Reading the interface of a minibinder and a DUF4864 protein

A lone tyrosine sits in a loop among the helices and strands of the binding site on the target, a DUF4864 domain-containing protein from Hyphomicrobiales. All structures and binding outcomes here are computed, with no measurements behind them.

The target's sequence is: MWEVNMDNAASRRMFLMAAACLLATPLSAQETPDMTGAQSAIKGQLEAFLADDAKGAYAYAAPNIKRLFPTVERFMSMVEQGYQPVRRPSSYSFGQSIPMAGDTVLQEVLLVDGDGKGWKAIYRMQRQPDGTWKIAGVSLKAADLPTA

The 76-residue minibinder starts as: SEEEANELYLEMLMSNLFKFMRSFGKDAEQRGREAYEEYKKSKDLAALKAAITKEFKKAGKGNSPLAKFFYEQLSQ

Computed backbone of the complex, before any changes:
Amino acid sequence: MWEVNMDNAASRRMFLMAAACLLATPLSAQETPDMTGAQSAIKGQLEAFLADDAKGAYAYAAPNIKRLFPTVERFMSMVEQGYQPVRRPSSYSFGQSIPMAGDTVLQEVLLVDGDGKGWKAIYRMQRQPDGTWKIAGVSLKAADLPTA
Amino acid sequence: SEEEANELYLEMLMSNLFKFMRSFGKDAEQRGREAYEEYKKSKDLAALKAAITKEFKKAGKGNSPLAKFFYEQLSQ
């Protein structure tokens, strides 16, 4: 399938896919699972980071992350070491949401960092037994962000 | 598909991991990249994790917060 080609064709494919989705903006008859809680958790953590509220940002970490980083200071060290676009985004927007097994959602987030560079993140979101959403992982890659 | 989404997550995770491994030296980054190419053929995630862990140990970086995060994410 030539659509896996990441050269010039990748740019055209990304444009076509995104444009088709955007042009179909009317609410479809197909409802996705409610992702508002997962997106709100991501928004809450990003806002806590920008407010320098490390305890607030840590509160959104899922149990696997809290077991790995049992103090706010250790968690923040990881974020500062490798996740600056998340630590201090200048802007962000939500992309695709993909429901997964095990009360998990993968949420795409498009970020612009403080230097104006674009990034694509995928947040692994985990719904907790109490119905709240926590962040169980983030993957991050520099990206040419589409112009909306 | 769920499988494609997980592979995209892993691909992006590995991209960031290779940047981190660059700080161990070019040889470590290259061995990490080779291990991921092997994973793409074999789909043996345990072998990938073992190879990355070996590089973390060699570099003395296995206890850094970011290294612990990458290792934990590969266990998913």
């Amino acid at each position: 399938m030539w659509e896996v080609n990441m050269d010039n064709a990748a740019s055209r494919r990304m444009f076509l896919m995104a444009a088709a989705c955007l042009l179909a903006t009317p609410l479809s008859a197909q409802e996705t699972p409610d992702m508002t809680g997962a997106q709100s958790a991501i928004k809450g953590q990003l806002e806590a980071f920008l407010a320098d509220d490390a305890k607030g940002a840590y509160a959104y970490a899922a149990p696997n992350i809290k077991r790995l980083f049992p103090t706010v200071e250790r968690f923040m060290s990881m974020v500062e070491q490798g996740y600056q676009p998340v630590r201090r985004p200048s802007s962000y927007s939500f992309g695709q949401s993909i429901p997964m097994a095990g009360d998990t959602v993968l949420q795409e987030v498009l970020l612009v960092d403080g230097d104006g560079k674009g990034w694509k993140a995928i947040y692994r979101m985990q719904r907790q037994p109490d119905g709240t959403w926590k962040i169980a992982g983030v993957s991050l890659k520099a990206a040419d962000l589409p112009t909306a | 598909s769920e499988e494609e989404a997980n592979e995209l997550y892993l691909e992006m995770l590995m991209s960031n991991l290779f940047k981190f491994m660059r700080s161990f030296g070019k040889d470590a980054e290259q061995r990490g990249r080779e291990a991921y190419e092997e994973y793409k053929k074999s789909k043996d995630l345990a072998a990938l994790k073992a190879a990355i862990t070996k590089e973390f140990k060699k570099a003395g970086k296995g206890n850094s917060p970011l290294a612990k995060f990458f290792y934990e994410q590969l266990s998913q």

Its first helix lies against the target's strands, and its fourth meets the target's helices and that tyrosine, Tyr83. Each variant changes the baseline, the best binder so far.

Do Leu66Met and Phe69Leu reduce the binder's predicted affinity? Yes, greatly. In helix 4, Met66 only grazes the surface around target Tyr83 that leucine covered, and Leu69 loses target Ile65 and Gly137. The pose shifts, and either change could be responsible.

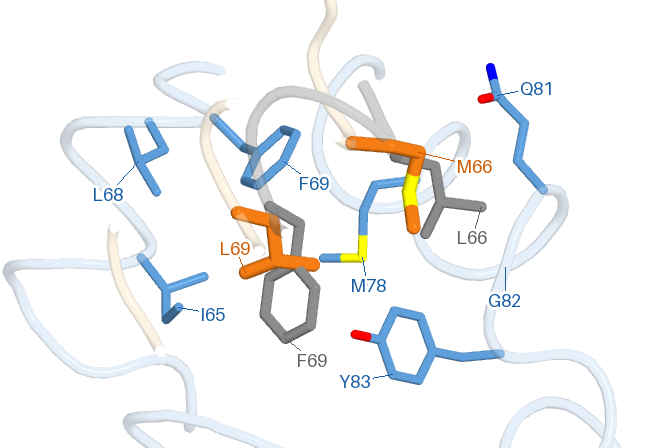
Phe69Leu and Leu66Met appear by target Met78 and Tyr83, with old side chains gray, new ones orange and target residues blue. Each close-up shows one of several predicted models, with close polar atoms joined by dashes; the discussion ignores those that don't recur across predictions.

Might you tell me whether Glu2Met, Glu72Trp, Gln73Thr and Gln76Thr make a weaker binder? Yes, a far weaker one is predicted. Binder Glu2, Glu72 and Gln73 hydrogen-bond to target Ala101, Asn64 and Ala136, respectively. Disturbing these bonds may matter, but the variant has no reliable pose to inspect.

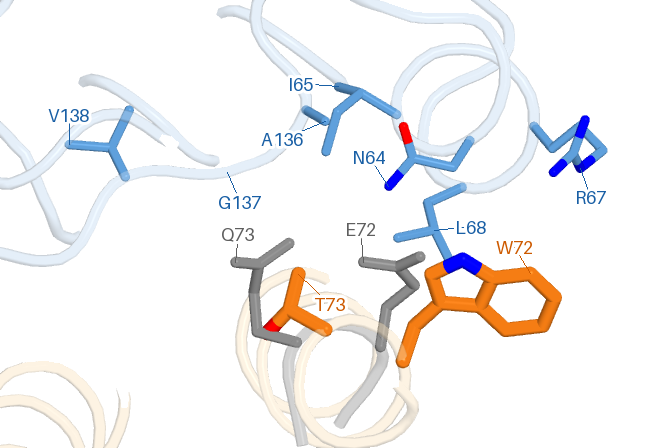
Glu72Trp and Gln73Thr are shown with target Asn64, Leu68 and Ala136.

Does Leu8Tyr make this a weaker binder? Yes, much weaker in the prediction. The helix 1 tyrosine keeps leucine's contact with target Ile122 and adds hydrogen bonds to target Glu108 and Lys120. However, binder Tyr9 loses its hold on target Gly137 and Val138, which may outweigh the gain.

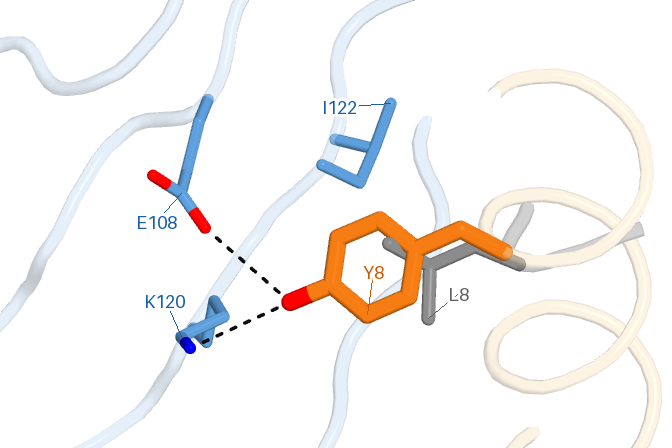
Leu8Tyr is shown with target Glu108, Lys120 and Ile122.

Does pairing Leu8Tyr with Gln76Phe improve binding? No, predicted binding is far worse. Tyr8 again bonds to target Glu108, and the binder's last residue, formerly grazing target Asn64, now lies on target Arg124. Binder Met12 loses target Ala121 and Ser139, hinting that Tyr8 unsettles its neighbors here.

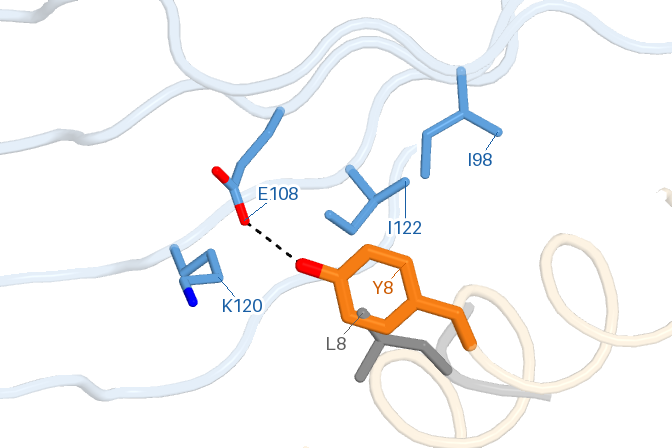
Leu8Tyr appears with target Ile98, Glu108 and Ile122.

Is binding lower or higher after Asn16Gln and Phe69Met? Higher, by prediction, and this becomes the baseline. Where asparagine hardly reached, the longer Gln16 of helix 1 rests on target Tyr83 and hydrogen-bonds to the backbone of target Leu140. Met69 keeps most of the ring's hydrophobic partners. The extra reach may help, though neither change is tested alone.

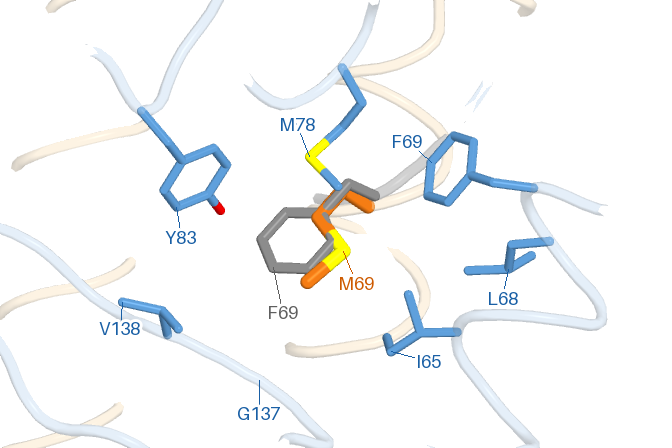
Phe69Met is shown among target Ile65, Phe69, Met78 and Tyr83.

Does Glu2Leu reduce predicted affinity? Yes, sharply. At the start of helix 1, leucine still touches target Met100, but the hydrogen bond to the backbone of target Ala101 disappears. That polar anchor seems to matter.

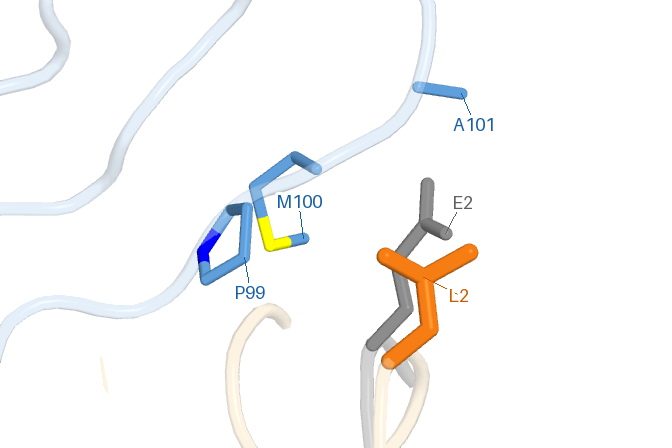
Glu2Leu appears beside target Pro99, Met100 and Ala101.

Could you say whether Glu2Ala, Ala5Pro, Tyr9His and Glu72Leu weaken the binder? Yes, it is predicted to be weaker. Ala2 loses the anchor, Pro5 only brushes the target, and His9 covers less of the strands despite bonding to target Ser139. Leu72 cannot keep the hydrogen bond to target Asn64. Any of these losses could contribute.

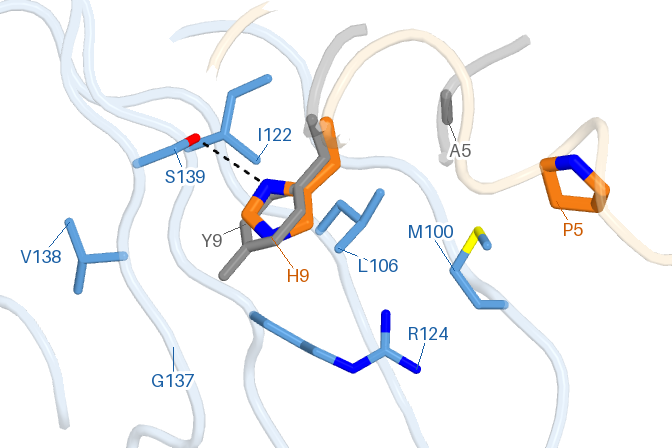
Tyr9His and Ala5Pro are shown with target Met100, Ile122 and Ser139.

Do Ala5Val, Asn6Leu, Tyr9Ser and Gln16Met make a weaker binder? Yes, far weaker as modelled. No dependable pose emerges, but serine is probably too small to replace a ring spanning target Leu106, Ile122 and Val138. The side chains bonding to target Arg124 and Leu140 also become nonpolar.

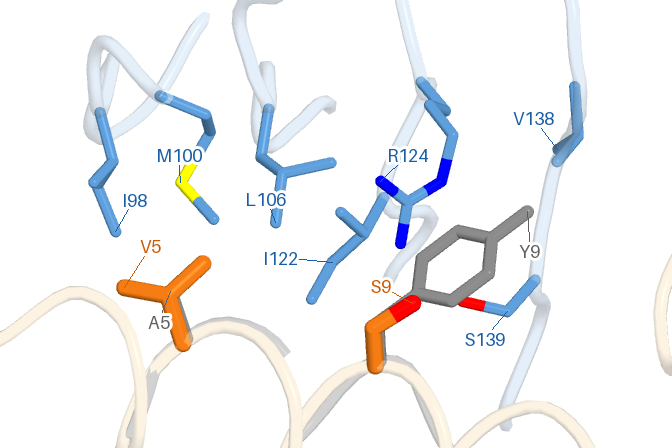
Tyr9Ser and Ala5Val are laid onto the earlier pose near target Ile98, Ile122 and Val138.

Do Glu2Val, Met12Ile, Gln16Tyr and Lys19Ile improve binding? No, computed binding is much worse. These helix 1 changes replace the residues bonding to target Ala101 and Leu140, and the methionine covering target Ile122. With the binder's placement uncertain, the cause stays open.

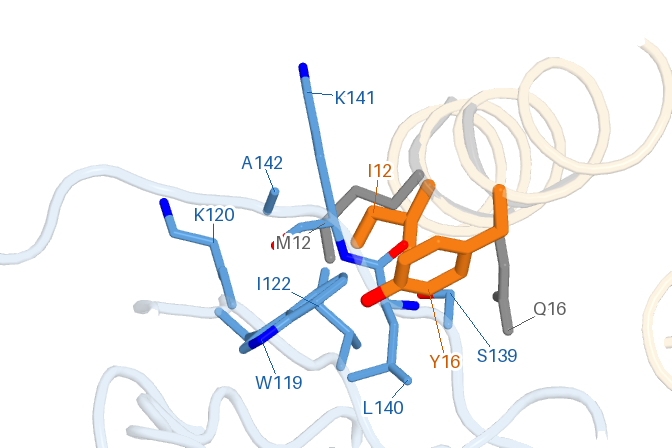
Met12Ile and Gln16Tyr are overlaid on the earlier pose by target Ile122, Leu140 and Lys141.

Is binding lower or higher after Leu8Ile, Leu66Gln, Met69Lys and Gln73Glu? It is predicted to be far lower. There is no trustworthy pose, but Lys69 would bring a charge among target Ile65, Phe69 and Met78, a plausible penalty where methionine sits in oily surroundings.

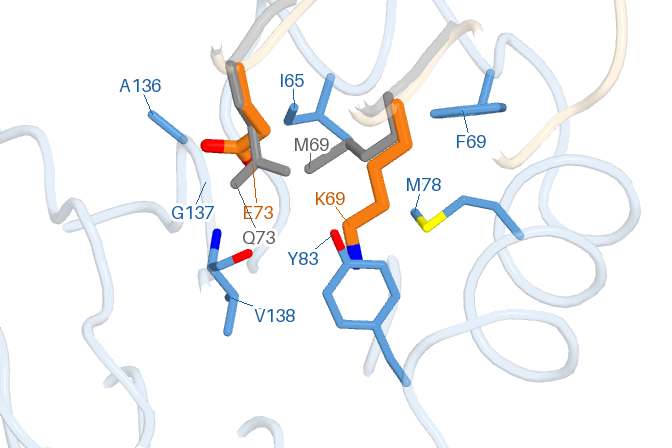
Met69Lys and Gln73Glu are placed on the earlier pose near target Phe69, Met78 and Tyr83.

Does Tyr9Phe reduce affinity? No, it raises predicted affinity and joins the baseline. The ring stays on target Ile122, Val138 and Ser139 and gains Gly137, while tyrosine's hydrogen bond to the Val138 backbone goes. Without the hydroxyl, the ring may settle better against the strand.

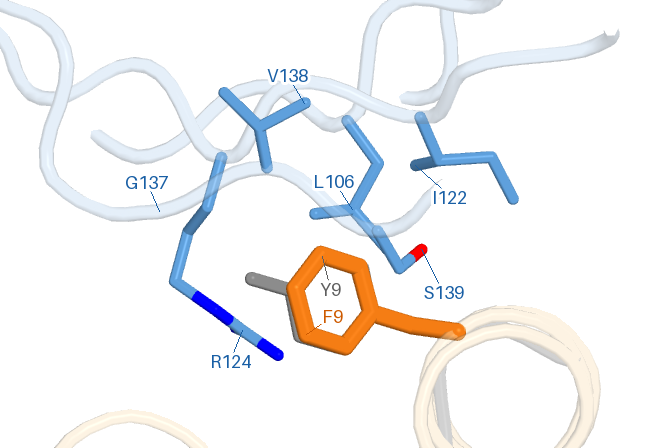
Tyr9Phe is shown with target Ile122, Gly137, Val138 and Ser139.

Might you tell me whether Glu2Asp and Glu72Pro weaken the binder? Yes, severely, according to the prediction. Glu72 meets target Asn64 and Leu68 from within helix 4, which proline would probably distort. No reliable pose is available to confirm this.

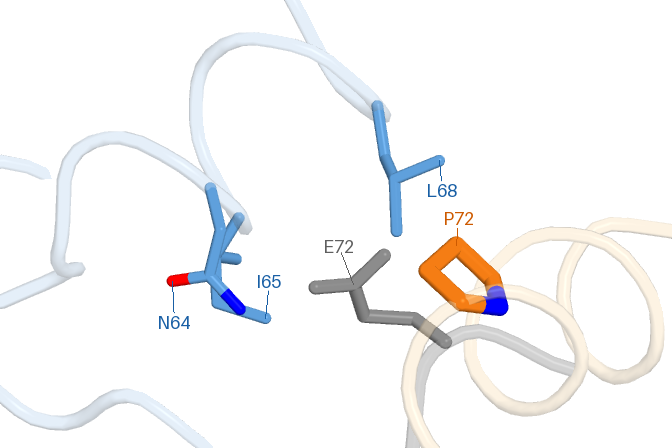
Glu72Pro is laid onto the earlier pose beside target Asn64, Ile65 and Leu68.

Do Leu8Tyr and Met12Val make a weaker binder? No, a stronger one is predicted, and both are kept. Tyr8 bonds to target Glu108 and Lys120, while Val12 releases target Lys120 and Ala121 but keeps methionine's other partners. Valine may make room for the tyrosine that fared badly before, although the baseline has also changed at positions 9, 16 and 69.

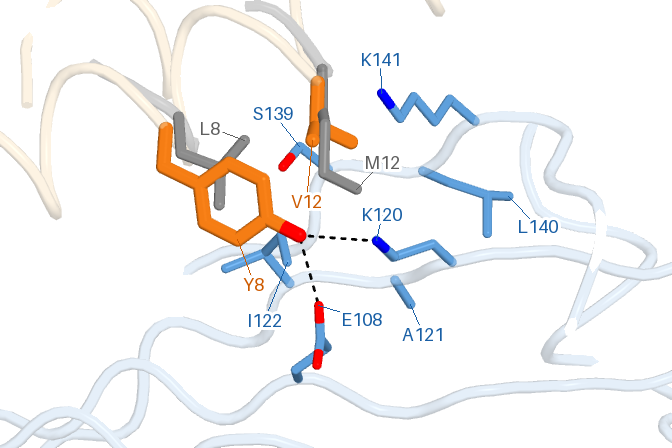
Met12Val and Leu8Tyr appear with target Glu108, Lys120, Ile122 and Lys141.

Do Glu2Asp, Glu4Ala, Ser64Thr and Glu72Tyr improve binding? Yes, as computed, and all enter the baseline. Tyr72 keeps the hydrogen bond to target Asn64 and adds packing against target Ile65, while Asp2 preserves the backbone anchor. Positions 4 and 64 still make little or no contact, so Tyr72 is a likely but unproven contributor.

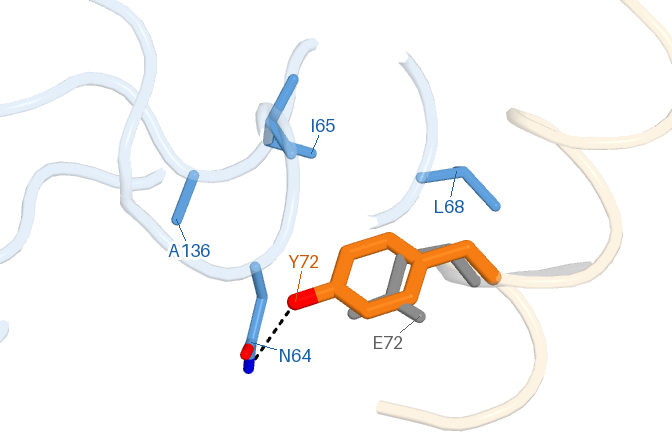
Glu72Tyr is shown with target Asn64, Ile65, Leu68 and Ala136.

Is binding lower or higher after Ala4Val and Tyr8Ile? Neither; predicted binding is essentially the same, and the baseline stays. Val4 remains off the interface, while Ile8 gives up tyrosine's hydrogen bonds and merely skims target Ile98. The contacts do not explain why this costs so little.

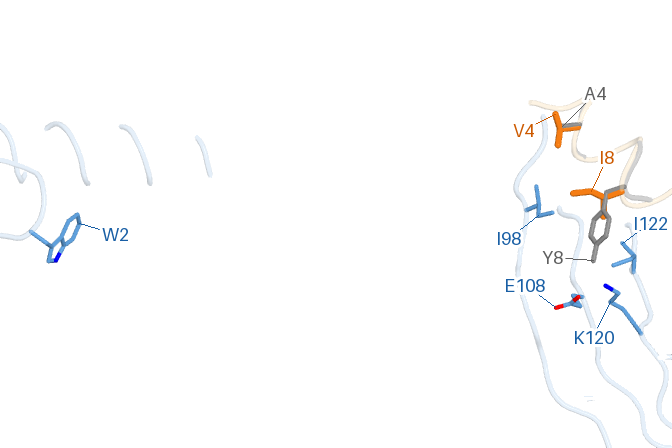
Tyr8Ile and Ala4Val appear with target Ile98, Glu108 and Lys120.

Does Leu13Gln reduce predicted affinity? No, it leaves it about as is, and the change is not kept. Either side chain rests on target Ser139 from helix 1, suggesting that this spot tolerates polarity.

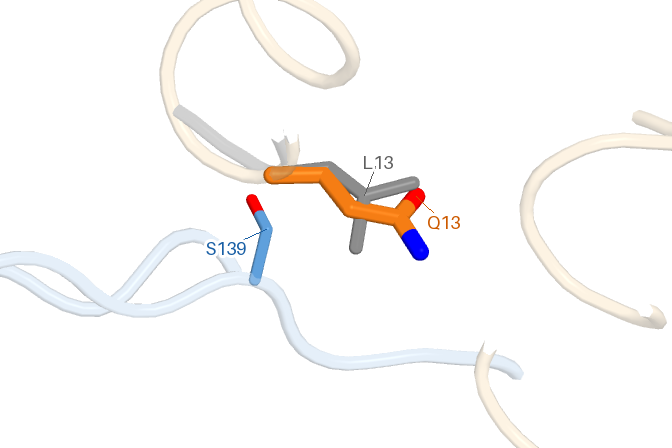
Leu13Gln is shown beside target Ser139.

Could you say whether Asn6Arg, Lys19Arg, Glu37Ala and Lys43Arg weaken the binder? It is predicted to be roughly equivalent, so the baseline stands. Arg6 loses the hydrogen bond to target Arg124, while Arg19 gains target Trp119 but stays near the like charge of target Lys117. These effects may cancel or simply be small. Positions 37 and 43 make no lasting contact.

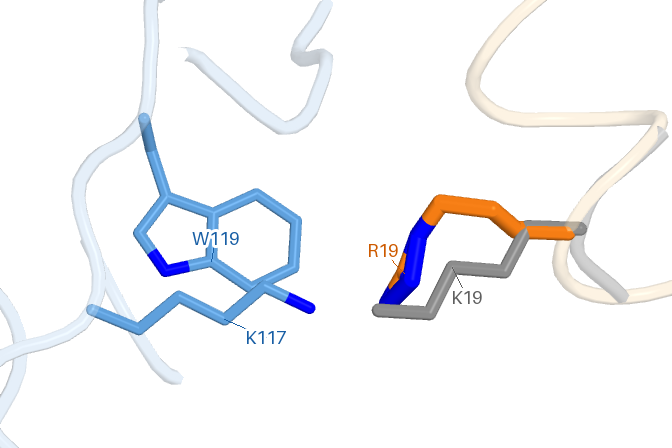
Lys19Arg appears with target Lys117 and Trp119.

Do Tyr8Phe and Val12Glu improve binding? No, they make predicted binding worse. Phe8 loses the hydroxyl's bonds, and Glu12 forms a salt bridge with target Lys141 but leaves target Ser139 and Leu140. Since Ile8 sheds the same bonds without evident cost, the charge at position 12 is the likelier cause.

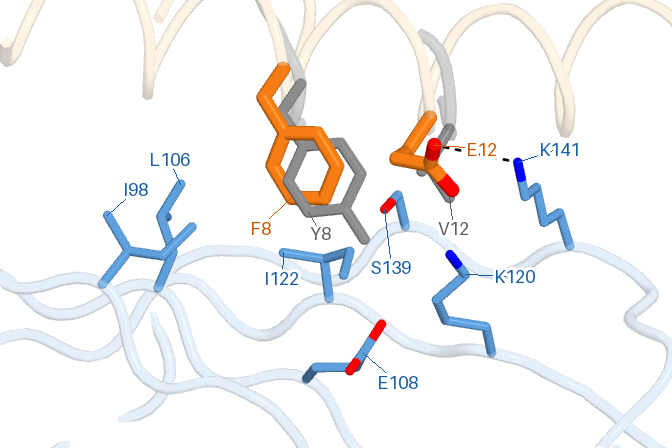
Val12Glu and Tyr8Phe are shown with target Glu108, Ile122 and Lys141.

The best design, predicted to bind far better than the start, carries Glu2Asp, Glu4Ala, Leu8Tyr, Tyr9Phe, Met12Val, Asn16Gln, Ser64Thr, Phe69Met and Glu72Tyr.

Its sequence is: SDEAANEYFLEVLMSQLFKFMRSFGKDAEQRGREAYEEYKKSKDLAALKAAITKEFKKAGKGNTPLAKMFYYQLSQ

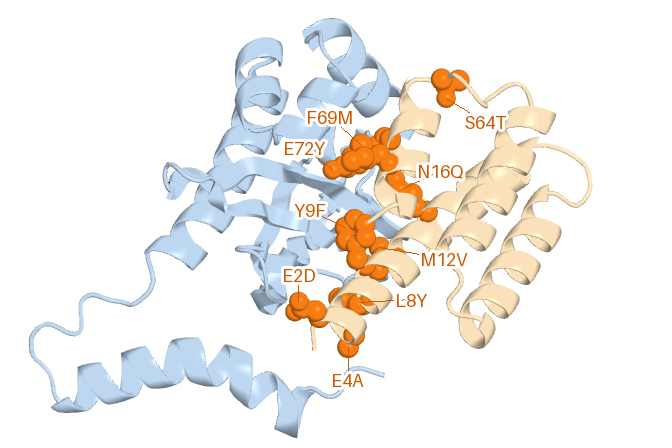
The final complex shows the target in pale blue and the binder in pale orange, with side chains that differ from the start as orange spheres.

Along the target's strands, the predictions favor phenylalanine at binder position 9, a compact nonpolar residue at 12 when 8 is tyrosine, and aspartate or glutamate at 2 to engage the backbone of target Ala101. Glutamine at 16 reaches both target Tyr83 and Leu140. On the helical side, they favor leucine at 66, methionine at 69, glutamine at 73, and a tyrosine at 72 that both packs and hydrogen-bonds, though these preferences, like those at 12 and 16, come from combined changes.

Binder positions 4, 6, 13 and 19 appear more forgiving, and position 8 depends on its surroundings. The predictions argue against a nonpolar residue at 2 and, less directly, against a smaller side chain at 9, charge at 12 or 69, and proline in the contacting helices. An added hydrogen bond or salt bridge seems worthwhile only when the packing around it survives.